User: The target is an antitoxin SocA-like Panacea domain-containing protein from Flavobacteriales, possibly just one domain of it: MNKSEKIKAFEYLVFKLIIWNKELNNGNENNDISVLKALKLLFFVSAVGTTKNSEDTLLDNAFNNFVAMPYGHVESDIYFAIKKNHLQFISIDNSKTSVNSTFKESDLDFDLKHKIDKSVDTLKEINKNLIKMNAFDLVELSHSWYSWRYFFAKAQKNNTLSEAIPTEIIKAEEKNFFLNN

The starting design is a 65-residue minibinder: MISQEEYVRQESLKLLKSGNLEALKKFLYKQMGFPYNDYDFDQIVIMLDFLFDDEDEEDLRRYRR

Backbone model:
């Protein structure tokens, strides 16, 4: 998947997160989907429902460049797209997101849109309140995942900022969508 | 009332400008589970750039250690 298509997929995903937030906040158009929160939710949407036998998932095609960073799993290409202002239809900053009124869902491949819809719906069914968690609670949740713990430990040993996470590790690990001890 | 992210942004800027990186690392660990390591000033600024805008980053250049 090229970078332009990946960015469109991320923008569609964020559009779905805005809808989810609105549903849980009595139709309120305001949200707290900061850059950090969007990046954390991107990971959970990408990983939900995957198993070691899963094929052609969001993790395989759209969001296949996750790294372990101090603040959890980060899709490196999306992170840089946000920093370089390459988003066209989503405005996102350190406090909130919004959608340009001209956003067109038809610009995204139908099968990719369907995969995102399915993953968001699955995540909602598991924990509808995940969208209400603040960004730092989502970071803490991401830290509970083997894929982060193992690969960030490698980064720490090398005194580096991040370590790439093999997609198959994320697919195969036990999933956790509830912040508890 | 300010958000937790804005609070962390404000306090991190203050601690970076003071040069007390150990206090900053302890603060970040408490607030967001930021793991301890021997990160230097530049590495911490890079890791926190999701909180900082371009003006913040420009301002921090004067305090680089």
């Amino acid at each position: 998947m090229n970078k332009s298509e990946k960015i469109k997929a991320f923008e569609y995903l964020v559009f779905k997160l805005i809808i989810w937030n609105k549903e849980l906040n009595n139709g309120n158009e305001n949200n707290d989907i900061s850059v950090l929160k969007a990046l954390k939710l991107l990971f959970f949407v990408s990983a939900v429902g995957t198993t070691k036998n899963s094929e052609d998932t969001l993790l395989d095609n759209a969001f296949n460049n996750f790294v372990a960073m101090p603040y959890g799993h980060v899709e490196s290409d999306i992170y840089f797209a946000i920093k370089k202002n390459h988003l066209q239809f989503i405005s996102i900053d350190n406090s909130k997101t919004s959608v340009n009124s001209t956003f067109k869902e038809s610009d995204l491949d139908f099968d990719l849109k369907h995969k995102i819809d399915k993953s968001v719906d699955t995540l909602k069914e598991i924990n509808k309140n995940l969208i209400k968690m603040n960004a730092f609670d989502l970071v803490e949740l991401s830290h509970s995942w083997y894929s982060w713990r193992y690969f960030f430990a490698k980064a720490q040993k090398n005194n580096t900022l991040s370590e790439a996470i093999p997609t198959e590790i994320i697919k195969a690990e036990e999933k956790n969508f509830f912040l508890n001890n | 009332m300010i958000s937790q992210e804005e609070y962390v942004r404000q306090e991190s800027l203050k601690l970076l400008k003071s040069g007390n990186l150990e206090a900053l690392k302890k603060f970040l660990y408490k607030q967001m589970g930021f793991p301890y390591n021997d990160y230097d000033f530049d590495q911490i600024v890079i890791m926190l750039d999701f909180l900082f805008d371009d003006e913040d980053e420009e301002d921090l250049r004067r305090y680089r250690r």

What does the site look like?

Advisor: Binder helix 1 sits against target A135 and F136. The binder loop after helix 2 reaches target P70, W148, F152 and L161. Helix 3 covers target L36, P70, Y71 and L161, while binder D49 and E57 form salt bridges with target K83. All structures here, and all verdicts on whether an edit helps, harms or leaves binding alone, are computed rather than measured.

User: What does I46->T do to the binder?

Advisor: It is predicted to be tolerated, with no real change, so the starting design remains the baseline. The smaller, more polar threonine in helix 3 rests on target L161 as isoleucine does, although binder P35 loses contact with target P70. This suggests that position 46 does not need a large hydrophobic side chain.

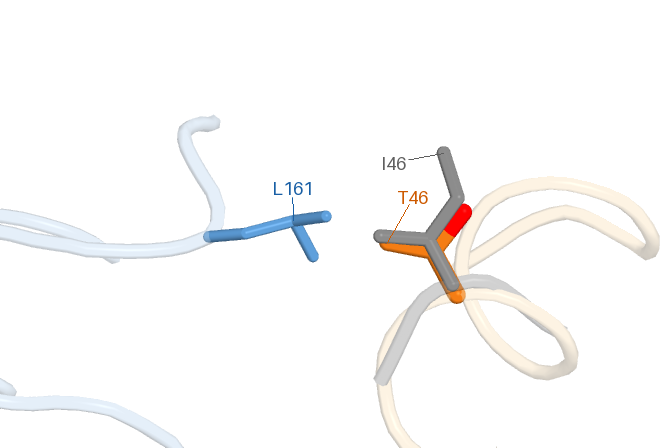
I46->T is shown beside target L161, with the old side chain gray, the new one orange and target residues blue. Only one of the repeated predictions is pictured each time, with dashes for its possible hydrogen bonds; the text counts only contacts that most of the models share.

User: What about F34->V?

Advisor: This variant is a far better predicted binder and becomes the baseline. Both side chains touch target P70 from the binder loop. Elsewhere, binder N37 and Q43 gain hydrogen bonds to the backbones of target Q156 and N159, respectively, and binder D49 settles against target K83, though binder P35 leaves target P70. The compact valine may let the surrounding residues seat more closely.

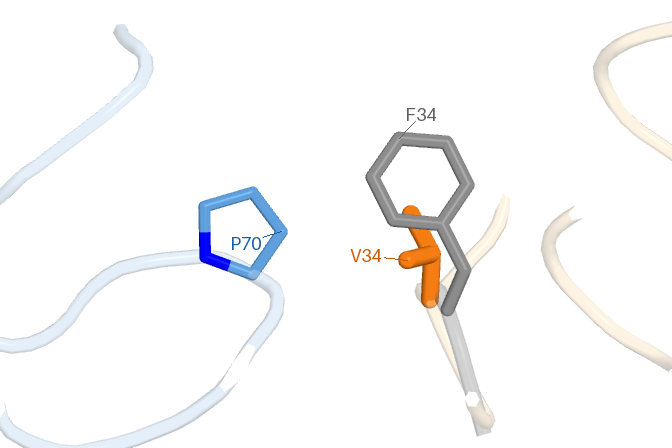
F34->V is shown with target P70.

User: And M32->I + I46->F?

Advisor: The pair is predicted to be damaging, so the baseline stays. In helix 2, isoleucine keeps methionine's contacts with target Y71 and F136. Phenylalanine at 46 still touches target L161 and also reaches target M69. These contacts do not explain the decline, and neither edit can be singled out.

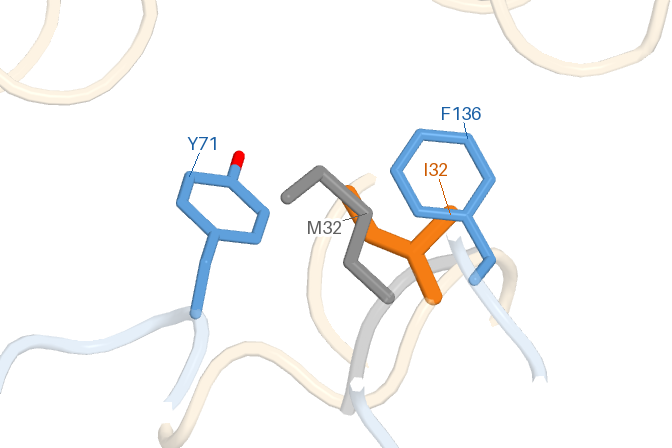
M32->I is shown with target Y71 and F136.

User: How does Y39->I + I46->V fare?

Advisor: It is a far poorer predicted binder and is dropped. In the baseline, loop residue Y39 and helix residue I46 both lie against target L161, but the variant cannot be placed reliably on the target. Since threonine, similar in shape to valine, is tolerated at 46, losing the tyrosine is the likelier cause, though that edit is not tested alone.

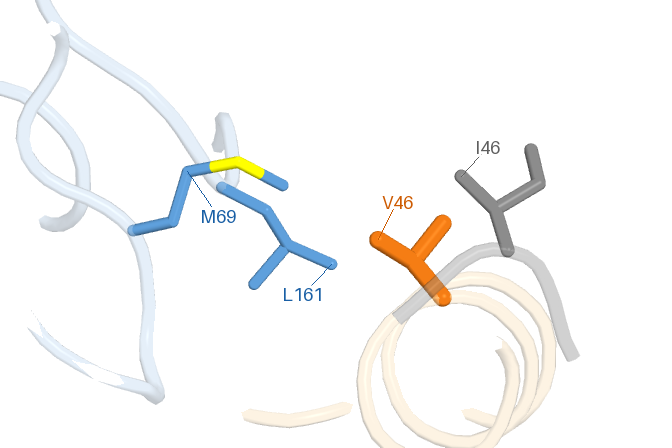
I46->V is shown with target M69 and L161.

User: What happens with Y39->F + D49->N?

Advisor: These edits are predicted to be very damaging, and neither is kept. Phenylalanine still meets target L161. In helix 3, asparagine retains the backbone hydrogen bond to target K83, but loses aspartate's hydrogen bond to target Y79 and its packing against both residues. Binder N37 also trades its bond to the backbone of target Q156 for other contacts with that residue. The missing charge, the missing tyrosine hydroxyl or both could matter.

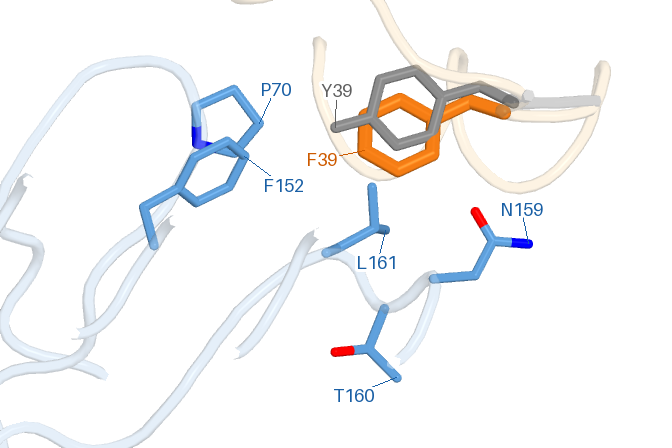
Y39->F is shown among target P70, F152, N159, T160 and L161.

User: What about P35->Q?

Advisor: This single edit gives a much poorer predicted binder, so proline stays. From the binder loop, proline lies against target W148, F152 and Q156, whereas glutamine offers only a backbone hydrogen bond to Q156. Binder Q4, M32 and V34 also lose contacts with target N134, F136 and P70, respectively, although new contacts form, including binder V34 with target F152. Proline's ring probably both fits the aromatic patch and holds the loop in shape.

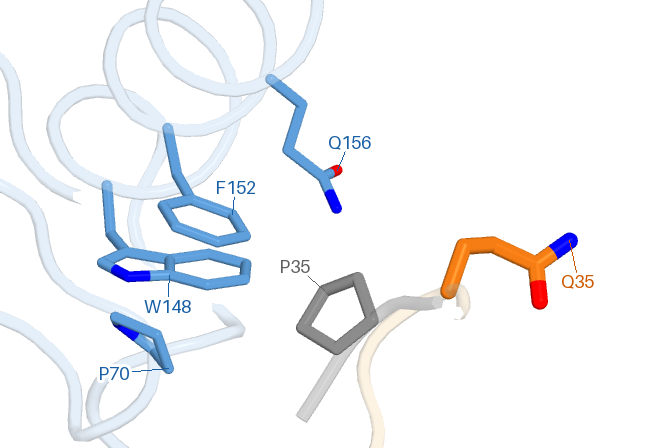
P35->Q is shown with target P70, W148, F152 and Q156.

User: And Q4->I + V34->L?

Advisor: The combination is predicted to be strongly damaging and is set aside. In helix 1, isoleucine touches target N134 and F136 but cannot make glutamine's hydrogen bond to N134. Leucine at 34 meets target H143 and W148 instead of P70. The whole binder shifts, and its P35 comes off target W148 and F152. Leucine may be displacing that proline, but its effect cannot be separated from the edit at 4.

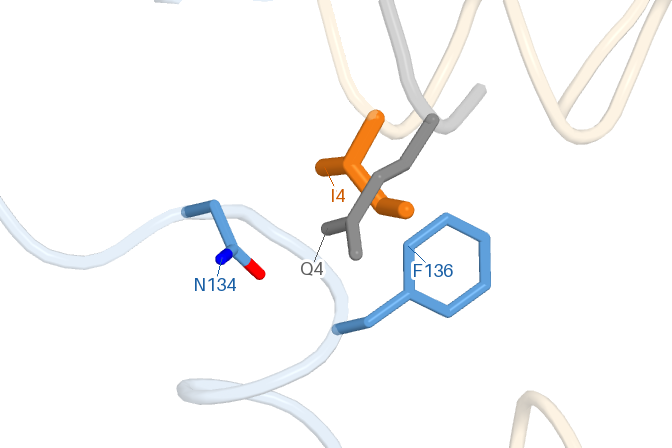
Q4->I is shown with target N134 and F136.

User: What comes of E5->Q + M32->Y + I46->F?

Advisor: The result is a far poorer predicted binder, leaving the baseline unchanged. Before the edits, binder E5 hydrogen-bonds to target S34 and rests on target A135 and F136, binder M32 touches target Y71 and F136, and binder I46 meets target L161. Afterwards there is no trustworthy bound arrangement to inspect. The added rings might crowd the interface, but the cause is unresolved.

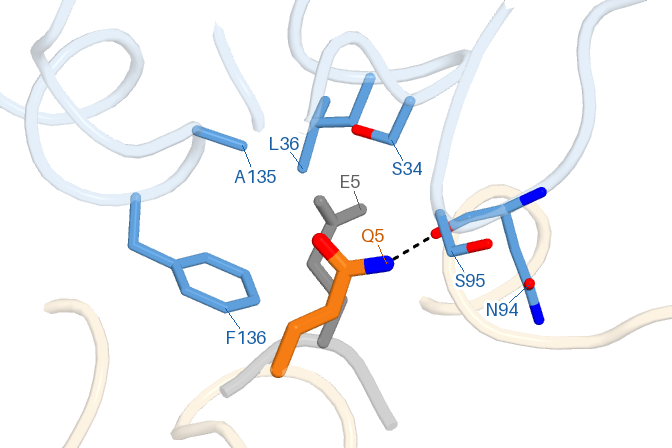
E5->Q is shown with target residues including S34, A135 and F136.

User: How about F50->Y + E57->M?

Advisor: This variant is a poorer predicted binder and is not carried forward. In helix 3, tyrosine keeps phenylalanine's contacts with target L36, Y71 and Y79. In helix 4, methionine gives up glutamate's salt bridge to target K83 and finds no lasting partner. Losing that charge pair is a plausible cost, as is putting a hydroxyl in largely hydrophobic surroundings.

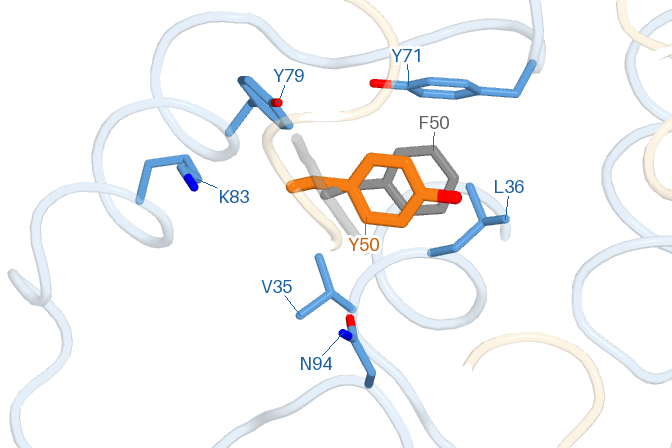
F50->Y is shown with target residues including L36, Y71 and Y79.

User: What does M47->I + D54->N do?

Advisor: It is predicted to be advantageous, and both edits join the baseline. In helix 3, isoleucine keeps methionine's contacts with target P70 and L161, adding packing and a backbone hydrogen bond to target Y71. In helix 4, D54 has no stable partner, whereas asparagine lies against target K83 and hydrogen-bonds to its backbone. Binder R9 also gains hydrogen bonds to target N94, while some contacts lapse, including binder F50 with target L36. Either edit could account for the gain.

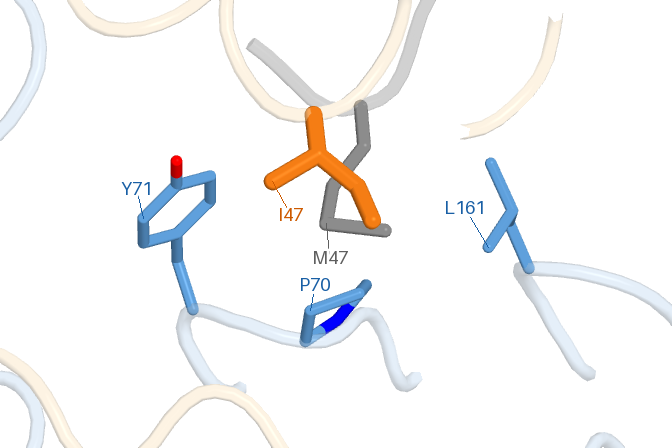
M47->I is shown with target P70, Y71 and L161.

User: And Q4->S + I46->E + F50->V?

Advisor: Together they make a better predicted binder, which becomes the baseline. Serine stays on target F136 without glutamine's hydrogen bond to target N134, so that bond appears dispensable. Glutamate still meets target L161, presumably through its methylene groups. Valine keeps target Y71 and Y79, exchanges target L39, M69 and V74 for L36, and gains a backbone hydrogen bond to Y79. Binder E57 adds packing on target K83, while some other contacts with target Y71 disappear. A smaller residue at 50 may seat helix 3 more comfortably, but the credit belongs to the set.

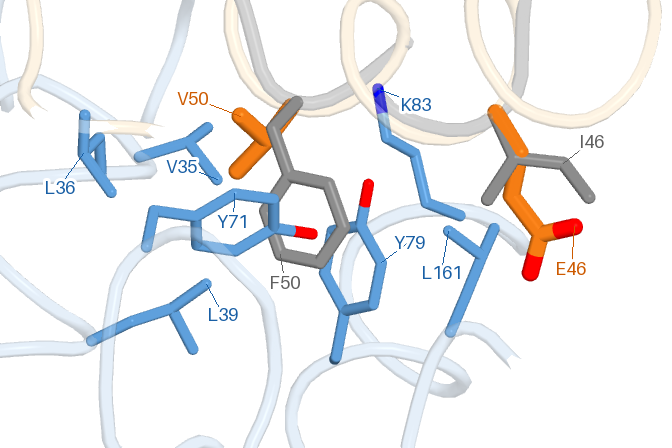
F50->V and I46->E are shown with target residues including L36, Y71, Y79 and L161.

User: What about N37->A?

Advisor: The edit is predicted to be neutral, so the baseline keeps asparagine. This loop residue now only grazes target Q156 and N159, and alanine still brushes Q156. The side chain seems to contribute little in this design.

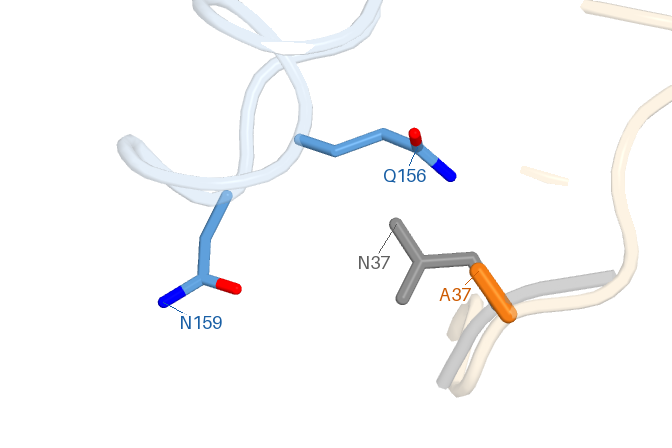
N37->A is shown with target Q156 and N159.

User: How does S4->N + E5->M + V50->L turn out?

Advisor: It is predicted to be highly damaging and is discarded. Asparagine only skims target N134 and F136. Methionine keeps target F136 but loses glutamate's hydrogen bond to target S34 and its contact with target A135. Leucine retains target Y71 and Y79, without valine's contact with target L36 or its backbone bond to Y79. Each position gives something up, so the cost may be shared.

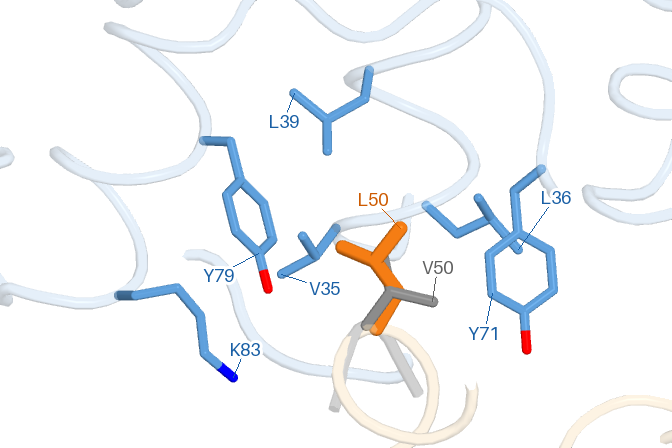
V50->L is shown with target residues including L36, Y71 and Y79.

User: And N37->L + L51->Y + D53->H?

Advisor: That variant is a much poorer predicted binder, and the baseline holds. Leucine at 37 gains packing against target F152 and Q156. Tyrosine at 51, in helix 3, keeps the contact with target F136 and adds a backbone hydrogen bond to target N94. In the following loop, however, histidine abandons aspartate's hydrogen bonds to target N94 and turns to target I82 and K83. Binder R9 loses its hold on N94 too. Disrupting this polar network may outweigh the new contacts.

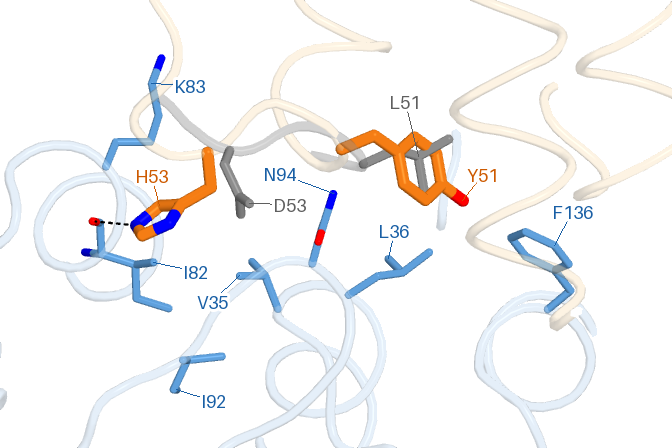
D53->H and L51->Y are shown with target residues including I82, K83, N94 and F136.

User: What happens with M32->K + L51->I + N54->Y?

Advisor: These edits are predicted to be severely damaging, and none is kept. In the baseline, binder M32 touches target Y71 and F136, binder L51 also touches F136, and binder N54 bonds to the backbone of target K83. The variant has no dependable placement, so its contacts are unknown. Burying lysine's charge beside the aromatic rings is one possible cost, and losing asparagine's bond is another.

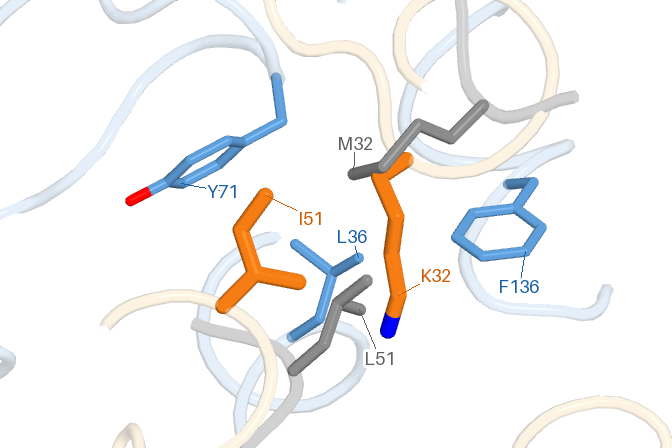
M32->K and L51->I are shown with target L36, Y71 and F136, with the variant overlaid on the baseline's pose.

User: What about P35->S + E46->V + L51->I?

Advisor: This is a poorer predicted binder and is not adopted. Serine replaces proline's packing on target P70, W148 and F152 with a backbone hydrogen bond to target Q156, although binder V34 picks up the two aromatic residues. Valine at 46 stays on target L161. Isoleucine at 51 meets target L36 and Y71 instead of F136, and binder V50 loses target L36 and its backbone bond to target Y79. Given P35->Q, the missing proline is a reasonable suspect, but the other edits may contribute.

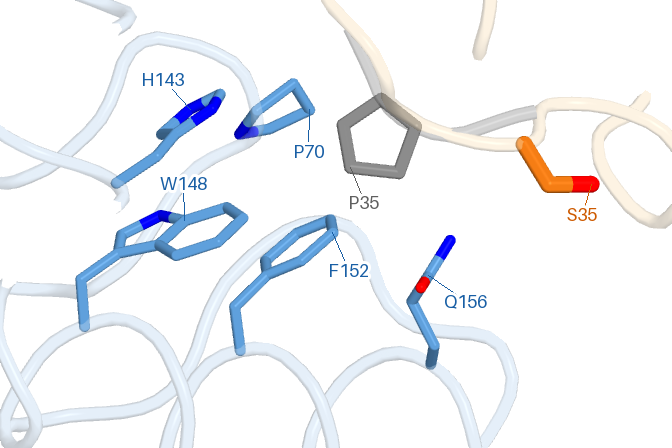
P35->S is shown with target P70, H143, W148, F152 and Q156.

User: Which design is best overall?

Advisor: The design carrying Q4->S + F34->V + I46->E + M47->I + F50->V + D54->N is a far better predicted binder than the start, and its interface is modelled with confidence. Its sequence is: MISSEEYVRQESLKLLKSGNLEALKKFLYKQMGVPYNDYDFDQIVEILDVLFDNEDEEDLRRYRR

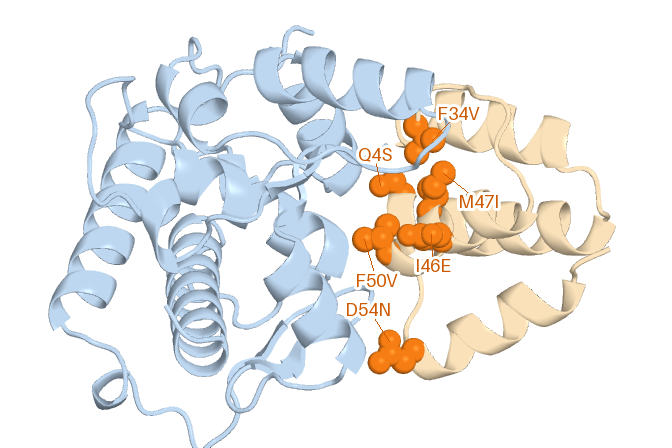
The whole final complex is shown with the target pale blue, the binder pale orange and side chains that differ from the start as orange spheres.

User: So what does this target want from a binder?

Advisor: The predictions favor compact hydrophobic side chains bordered by polar partners. The clearest evidence, from single edits, supports binder V34 against target P70 and binder P35 against target W148 and F152.

Combined edits give less direct support for binder I47 and V50 around target Y71, binder M32 and L51 on target F136, and binder Y39 on target L161. Around these, the favored design hydrogen-bonds through E5 to target S34 and through R9 and D53 to target N94, while its D49, N54 and negatively charged E57 engage target K83. There is latitude at binder position 46, which accepts threonine or glutamate, at 37, which accepts alanine, and at 4, which accepts serine.

The predictions argue against replacing the proline at 35 or placing a bulky residue at 34. More tentatively, they disfavor large side chains at 50, replacing binder M32 or Y39, and giving up the polar links to target S34, K83 and N94, even when new packing appears elsewhere.